Designing a nanobody against the curli assembly protein CsgC

The target is CsgC from Oceanospirillales, possibly just one domain of it: MLLMTVLASSAIADELVVKPASTFEQLIVSVAYQGRKIHKARIIVRSENGLTIAEGETTRDGIARLNINSGHTLNISVKTPDGQEDEQVYMHLYQ

The starting design is a 125-residue nanobody: QVQLVESGGGSVQAGGSLRLSCAASGSTSSIIIMGWFRQAPGKEREGVAALLTSDGDTYYANSVKGRFTVSLDNAKNTVYLQMNSLKPEDTALYYCAALVWYRSSSGSYNKFDYWGQGTQVTVSA

Modelled complex:
Amino acid sequence: MLLMTVLASSAIADELVVKPASTFEQLIVSVAYQGRKIHKARIIVRSENGLTIAEGETTRDGIARLNINSGHTLNISVKTPDGQEDEQVYMHLYQ
Amino acid sequence: QVQLVESGGGSVQAGGSLRLSCAASGSTSSIIIMGWFRQAPGKEREGVAALLTSDGDTYYANSVKGRFTVSLDNAKNTVYLQMNSLKPEDTALYYCAALVWYRSSSGSYNKFDYWGQGTQVTVSA
């Protein structure tokens, strides 16, 4: 069956991977592209109303840390230095 | 591609201590966050502590600050949870979890990629 070969070969290697995670007081955003952690990716976090509430860049580890001290539904925008972009909705759970 | 095995659970009296271990194997260099979670009967699973592997920064739930310490032994690929001054309210099934940078998973909540089986901690009055 050709289906398994197609599924294994294409989807993961070409994708910008943006992973937000909540660590109580902080939003951690991990950025990788084509198996590489991305340094200096620009992160903009907006509220539901479009208000920018935090900004940052990833370090050499591909990690950005943003202080978000209350529960929010967020729009997280990411742009890499090479022009890859992602935008996603994330619910930051503040415990 | 990451396997996590918890150990060190058990029964202690209030005021006692336990150290949980989480041995990681497989693609461990891909892990960006190691987390400890717990779930008591009839309650939702809650975060307890987390460690960011890039610089070793640690994060704690308010209910455990000052009593629990998370640490990492890179040589053994093992994360520890030192639990001191235990209370009956700490009784729960404790899980280790890992977030890796390569799994594509945009989630609306902390969706760690790999989970251990859990280890039971029981604290009697």
């Amino acid at each position: 069956m050709l289906l398994m070969t197609v599924l294994a070969s294409s989807a993961i290697a070409d994708e910008l991977v943006v992973k937000p995670a909540s660590t109580f007081e902080q939003l951690i955003v991990s950025v990788a592209y084509q198996g590489r952690k991305i340094h200096k990716a620009r992160i903009i976090v907006r509220s539901e109303n479009g208000l920018t509430i935090a900004e940052g860049e990833t370090t050499r580890d591909g990690i950005a840390r943003l202080n978000i001290n209350s529960g929010h539904t967020l729009n997280i925008s990411v742009k890499t230095p090479d022009g890859q972009e992602d935008e996603q909705v994330y619910m930051h759970l503040y415990q | 591609q990451v396997q996590l095995v918890e150990s060190g659970g058990g029964s202690v009296q209030a005021g006692g201590s336990l150290r949980l271990s989480c041995a990681a194997s497989g693609s461990t260099s891909s892990i960006i966050i190691m987390g400890w979670f717990r779930q008591a009967p009839g309650k939702e699973r809650e975060g307890v502590a987390a460690l960011l592997t890039s610089d070793g920064d640690t994060y704690y739930a308010n209910s455990v600050k000052g009593r629990f310490t998370v640490s990492l032994d890179n040589a053994k690929n093992t994360v520890y949870l030192q639990m001191n001054s235990l209370k009956p309210e700490d009784t729960a099934l404790y899980y280790c979890a890992a977030l890796v940078w390569y799994r594509s998973s945009s989630g609306s909540y902390n969706k760690f990629d790999y989970w251990g089986q859990g280890t039971q901690v029981t604290v009697s009055a």

Numbering runs sequentially along each chain, with no antibody scheme. All structures and binding effects here are computed rather than measured, and may be mistaken.

The binder lies across the target's strands. Its CDR1 isoleucines touch the target's I28 and I63, while CDR2 meets D61, R65 and the stretch from T23 to Q26. The long CDR3 reaches the target's E15, K19, S22, K37 and the region from Y90 to L93.

1. The binder's W101, in CDR3, rests against the target's A32, G35 and K37. What does W101E do? Predicted binding is far weaker, and the binder finds no reliable pose. In this design the large ring may help seat the loop, though no contacts remain to confirm that.

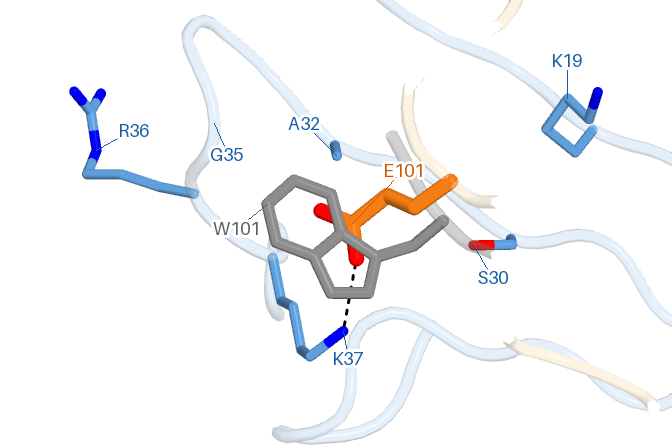
W101E near the target's A32, G35 and K37, with the old side chain gray, the new one orange and target residues blue. Only one of the repeated predictions is pictured each time, with dashes for its possible hydrogen bonds; some don't hold up in repeat predictions, and the text doesn't count them.

2. The binder's S108 lies against the target's M91, their backbones hydrogen bonded. How does S108I fare? It comes out far behind in the prediction, with no dependable placement. A bulky, branched side chain may crowd the backbone pairing, so the starting design stays.

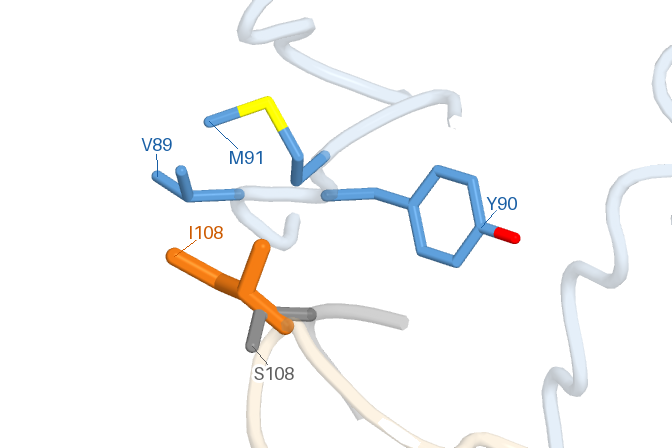
S108I beside the target's V89, Y90 and M91.

3. In CDR3, S104 hydrogen bonds to the target's E15, while F112 has no consistent contact. What happens with S104D/F112Y? The pair is expected to enhance affinity and becomes the best design so far. The pose shifts: D104 has no lasting contact, Y112 grazes the target's S22, and the binder's R103 forms a salt bridge with E15. Backbone bonds to the target's K19 (from R103) and M91 go, as does packing on L93. Neither edit can be credited alone.

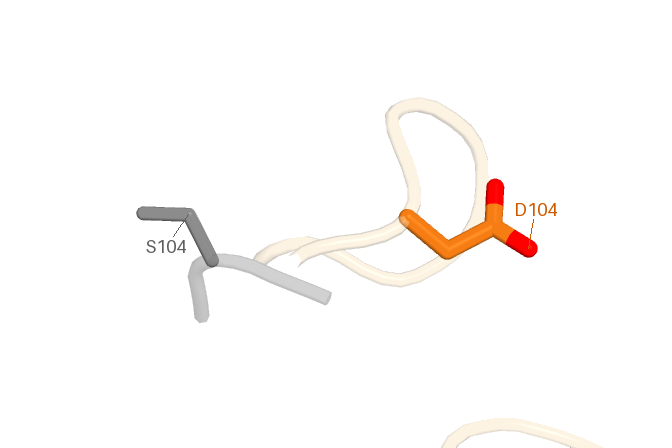
S104D, with the old binder laid onto the new pose and no target residue close enough to draw.

4. The binder's A50 now sits against the target's T23, and R103 pairs with E15. Where does A50E/R103S lead? Predicted affinity is much lower, and no convincing pose emerges. A glutamate may fit poorly in alanine's small space, or the arginine may be missed; this design cannot separate the two.

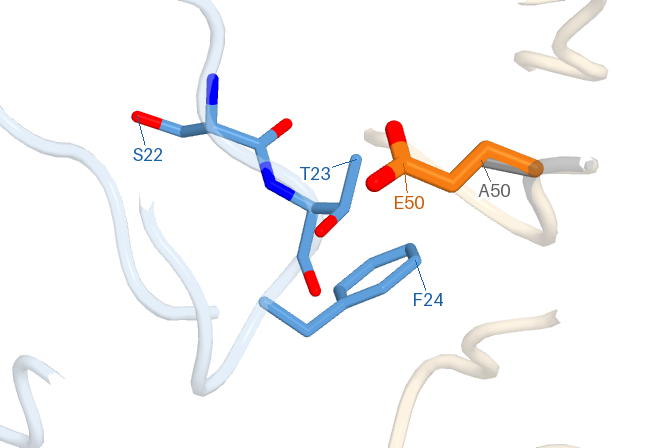
A50E laid onto the earlier pose, near the target's S22, T23 and F24.

5. In CDR1, I33 leans on the target's I28. What is the effect of I33S? It is expected to reduce affinity sharply, and the complex cannot be placed with confidence. A small polar side chain is probably a poor partner for this hydrophobic spot.

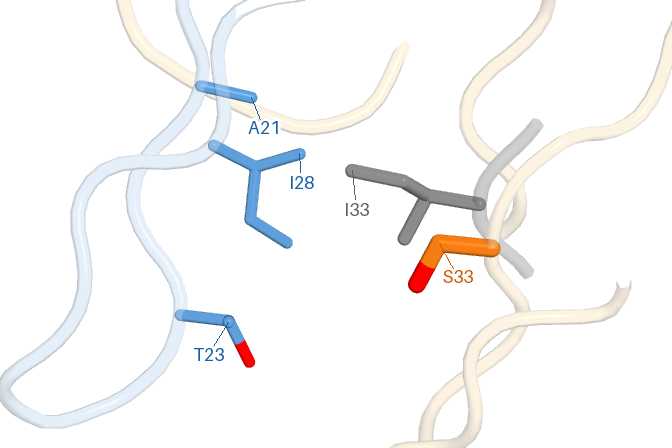
I33S near the target's A21, T23 and I28.

6. The binder's D113 forms a salt bridge with the target's K19. How does D113Y compare? Predicted binding is much weaker, with no settled pose. Tyrosine adds bulk and cannot offer the lysine a negative charge, which suggests the ion pair helps anchor CDR3.

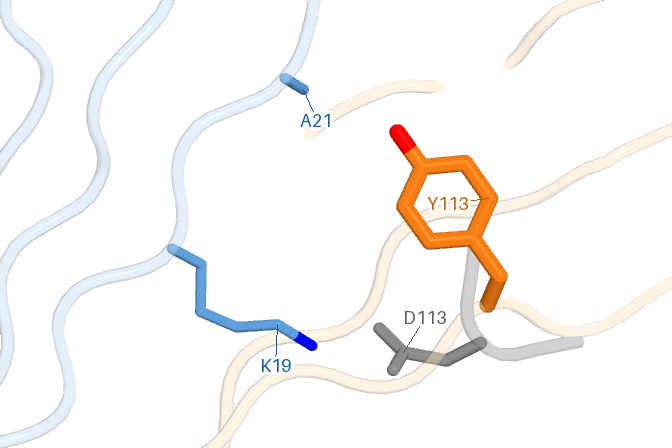
D113Y laid onto the earlier pose, near the target's K19 and A21.

7. In CDR2, D55 pairs with the target's R65. What follows from reversing its charge with D55R? The design comes out behind in the prediction. R55 makes a salt bridge with the target's D61 and a hydrogen bond to T59, but sits close to the positive R65, and the binder's R103 loses E15. Repulsion in place of attraction at R65 likely outweighs the gains.

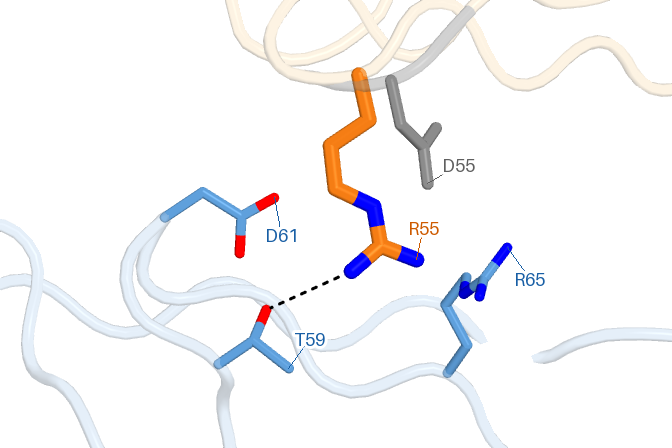
D55R among the target's T59, D61 and R65.

8. In the best design so far, R103 still bridges to the target's E15. What does R103Y bring? Predicted affinity is far lower, and the pose becomes uncertain. Both designs that remove this arginine fall well behind in the prediction, so its charge or flexible reach probably matters.

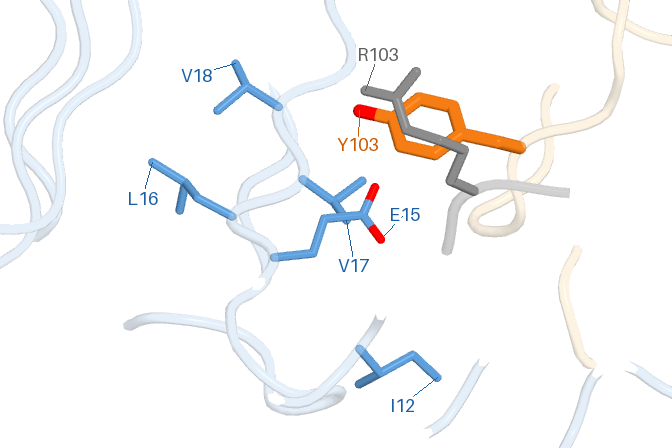
R103Y near the target's E15, L16 and V17.

9. The binder's K111, in CDR3, makes no regular contact with the target. What happens with K111G? Predicted binding is stronger, and the edit is carried forward. G111 brushes the target's P20, A21 and Y90. The binder's Y102 gains a backbone hydrogen bond to the target's K19, while Y59 loses its bond to Q26. Glycine's small size and flexibility may let the loop settle closer.

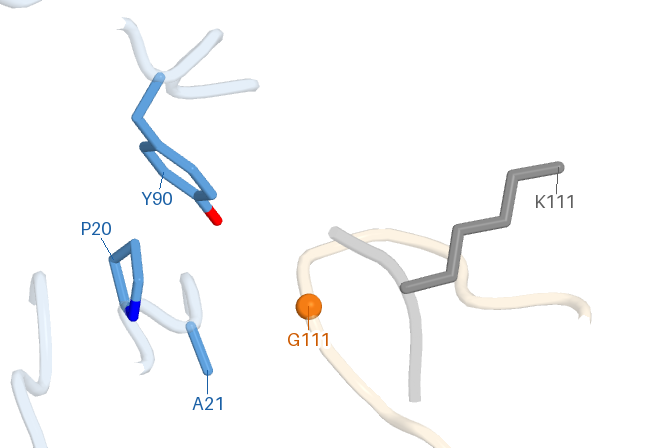
K111G beside the target's P20, A21 and Y90.

10. S105, in the same loop, also lacks a consistent partner. How does S105G fare? Predicted affinity is about the same, and the edit is not kept. G105 stays clear of the target too, which probably explains the result, although the binder's framework G47 picks up a backbone bond to the target's Q95.

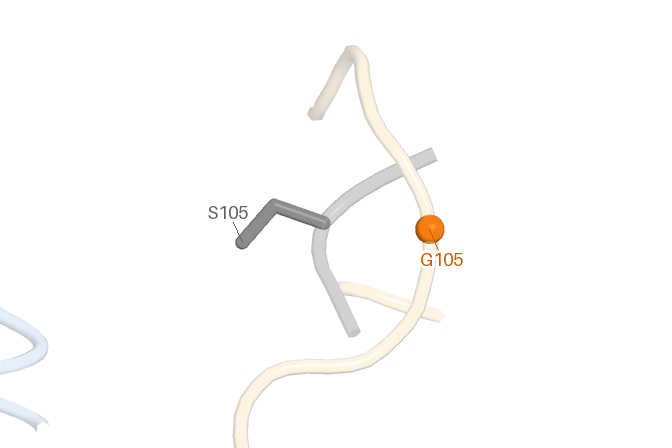
S105G, with the old binder laid onto the new pose and no target residue near enough to show.

11. In CDR2, Y59 lies against the target's F24 and Q26 and hydrogen bonds to R65. What does Y59D do? It is expected to reduce affinity. D59 touches the target's T23 and Q26 and bonds to T23, and the binder's N110 gains a bond to Y90. But the ring's contact with F24 is gone and the new acid lies near the target's negative E25, both plausible costs.

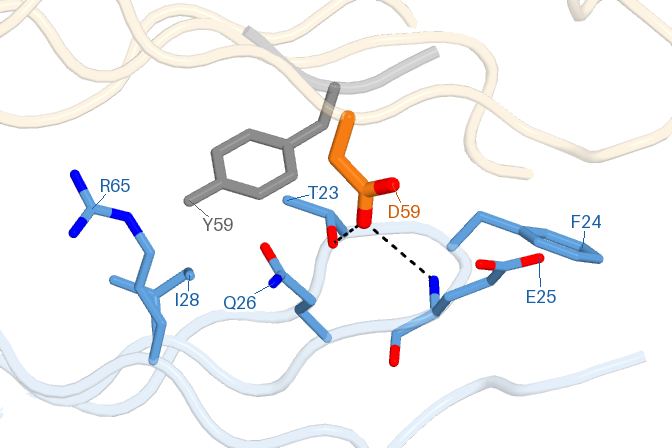
Y59D near the target's T23, F24, E25, Q26 and R65.

12. The binder's Y102 bonds to the target's K19 through its backbone. What is the result of Y102L? Predicted binding is weaker. L102 only skims the target's A32, and the backbone bond is gone. The neighboring W101 trades the target's G35 for S30, D61 and G62, and R103 loses E15. The tyrosine may therefore help hold the loop's shape.

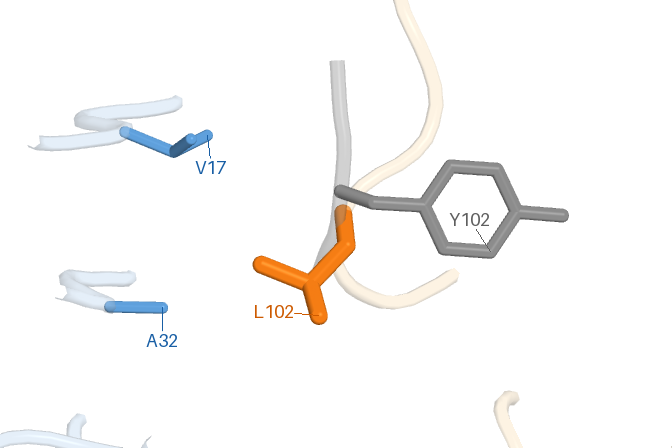
Y102L near the target's V17 and A32.

13. In CDR2, S54 touches and hydrogen bonds to the target's D61. How does S54R compare? It comes out behind in the prediction, although R54 keeps the contact and forms a salt bridge with D61. The contacts do not explain this; the target's nearby K37 and R65 may disfavor another positive charge.

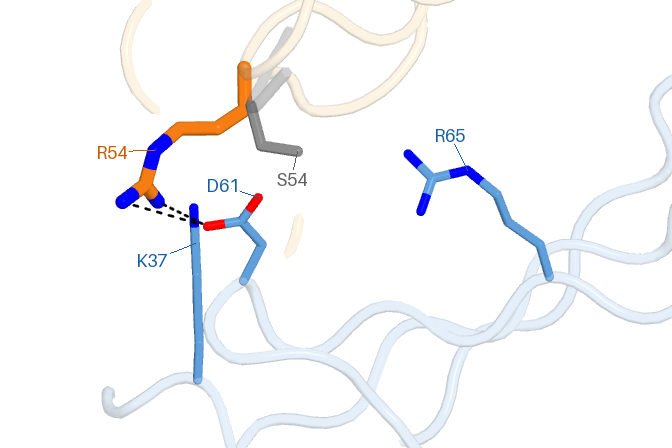
S54R among the target's K37, D61 and R65.

14. The binder's W101 still touches the target's A32, G35 and K37. What does W101E do now that S104D/K111G/F112Y are in place? Predicted affinity is higher, making this the best design so far. E101 keeps A32 and forms a salt bridge with K37. The binder's I32 moves from the target's I63 to S30, and L52 leaves R65. The same edit had the opposite outcome in the first design, so the intervening changes probably position the loop to use this charge pair.

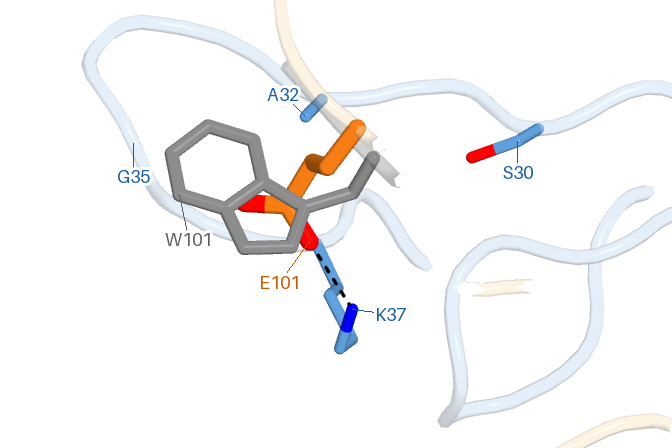
W101E near the target's S30, A32, G35 and K37.

15. With E101 against the target's A32 and paired with K37, what does E101F bring? Predicted binding is far weaker. F101 touches only K37, while the binder's I32 loses S30 and R103 loses E15. Phenylalanine offers neither glutamate's charge nor tryptophan's broader contact, which likely accounts for the drop.

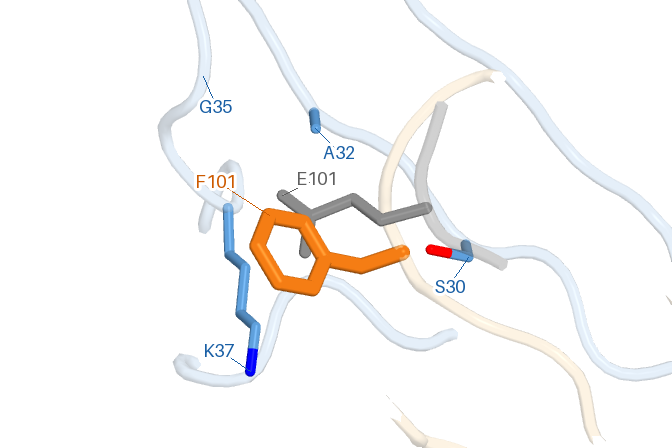
E101F near the target's S30, A32, G35 and K37.

16. The binder's Y59 now touches the target's T23, F24 and Q26 and bonds to R65. What happens with Y59H? The prediction hardly moves, and tyrosine stays. H59 keeps the packing without the R65 bond, and the binder's G47 bonds to the target's Q95. A ring seems to matter more here than that hydrogen bond.

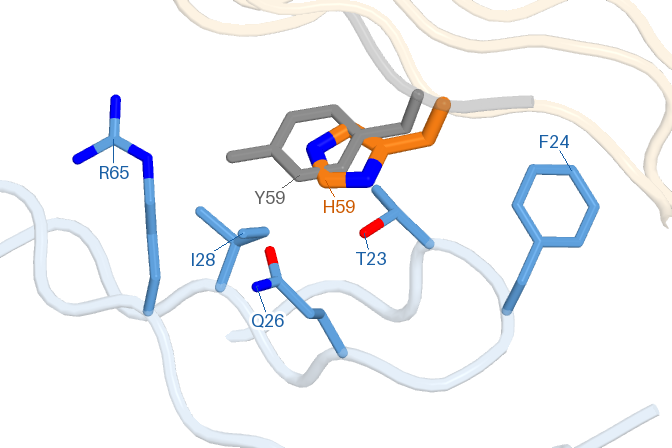
Y59H among the target's T23, F24, Q26 and R65.

17. Y59 has those same contacts, and the binder's Y109 lightly touches the target's L93. What does removing both hydroxyls with Y59F/Y109F do? Predicted affinity is essentially unchanged, and neither edit is kept. F59 rests on T23 and F24, and F109 settles against L93. The binder's G47 again bonds to Q95, while I32 loses S30. The hydroxyls look dispensable, unless opposing effects cancel.

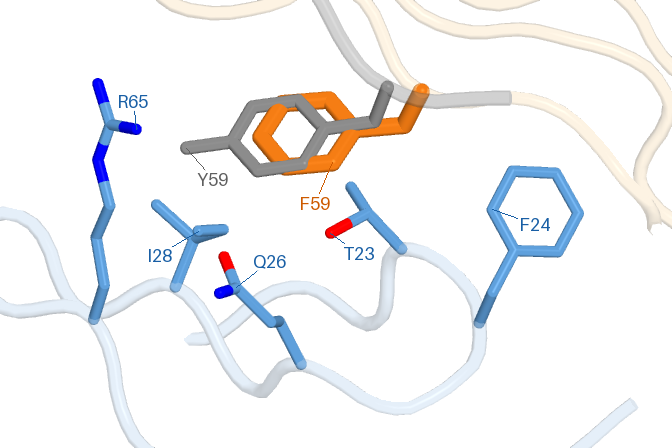
Y59F among the target's T23, F24, Q26 and R65.

18. The binder's I33 still leans on the target's I28. How does I33V fare? It comes out ahead in the prediction and is kept. V33 only grazes I28, but the binder's G47 pairs backbones with the target's Q95, and L52 and Y59 lie against R65. I32 gives up S30, and Y59 gives up T23 and F24. Unlike serine, valine stays hydrophobic, and its smaller size may let the binder reseat.

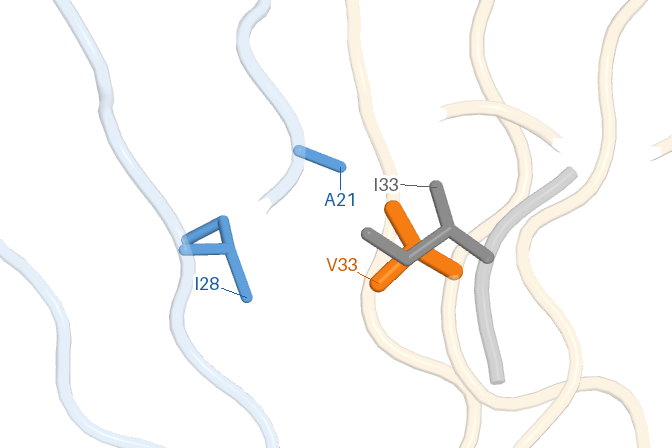
I33V beside the target's A21 and I28.

The best design overall carries I33V/W101E/S104D/K111G/F112Y, with a confidently modelled interface and far stronger predicted binding than the start: QVQLVESGGGSVQAGGSLRLSCAASGSTSSIIVMGWFRQAPGKEREGVAALLTSDGDTYYANSVKGRFTVSLDNAKNTVYLQMNSLKPEDTALYYCAALVEYRDSSGSYNGYDYWGQGTQVTVSA

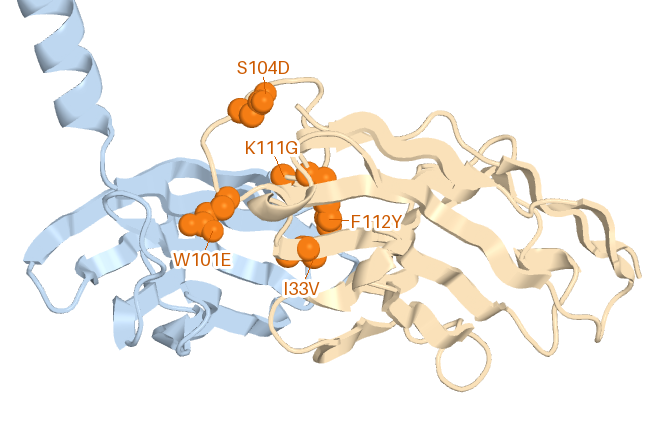
The whole final complex, with the target pale blue, the binder pale orange and the side chains that differ from the start as orange spheres.

What does this target want from a binder? The predictions favor acids facing its positive residues: D113 for K19, D55 and D57 for R65, and E101 for K37, the last only with the other CDR3 edits present. They favor keeping S54 against the target's D61, Y102 with its backbone bond to K19, and R103, which finally meets L16 and V17 rather than E15. Binder position 33 suits a modest hydrophobic side chain, 59 a ring, and 111 a glycine. The binder's N110 and Y112 add hydrogen bonds to the target's S22 and T23, though neither is tested alone.

The predictions argue against arginine at binder positions 54 and 55, an acid at 59, serine at 33, phenylalanine at 101 and isoleucine at 108. A new salt bridge is no guarantee of higher predicted affinity, since its value depends on neighboring charges and on how the loop sits.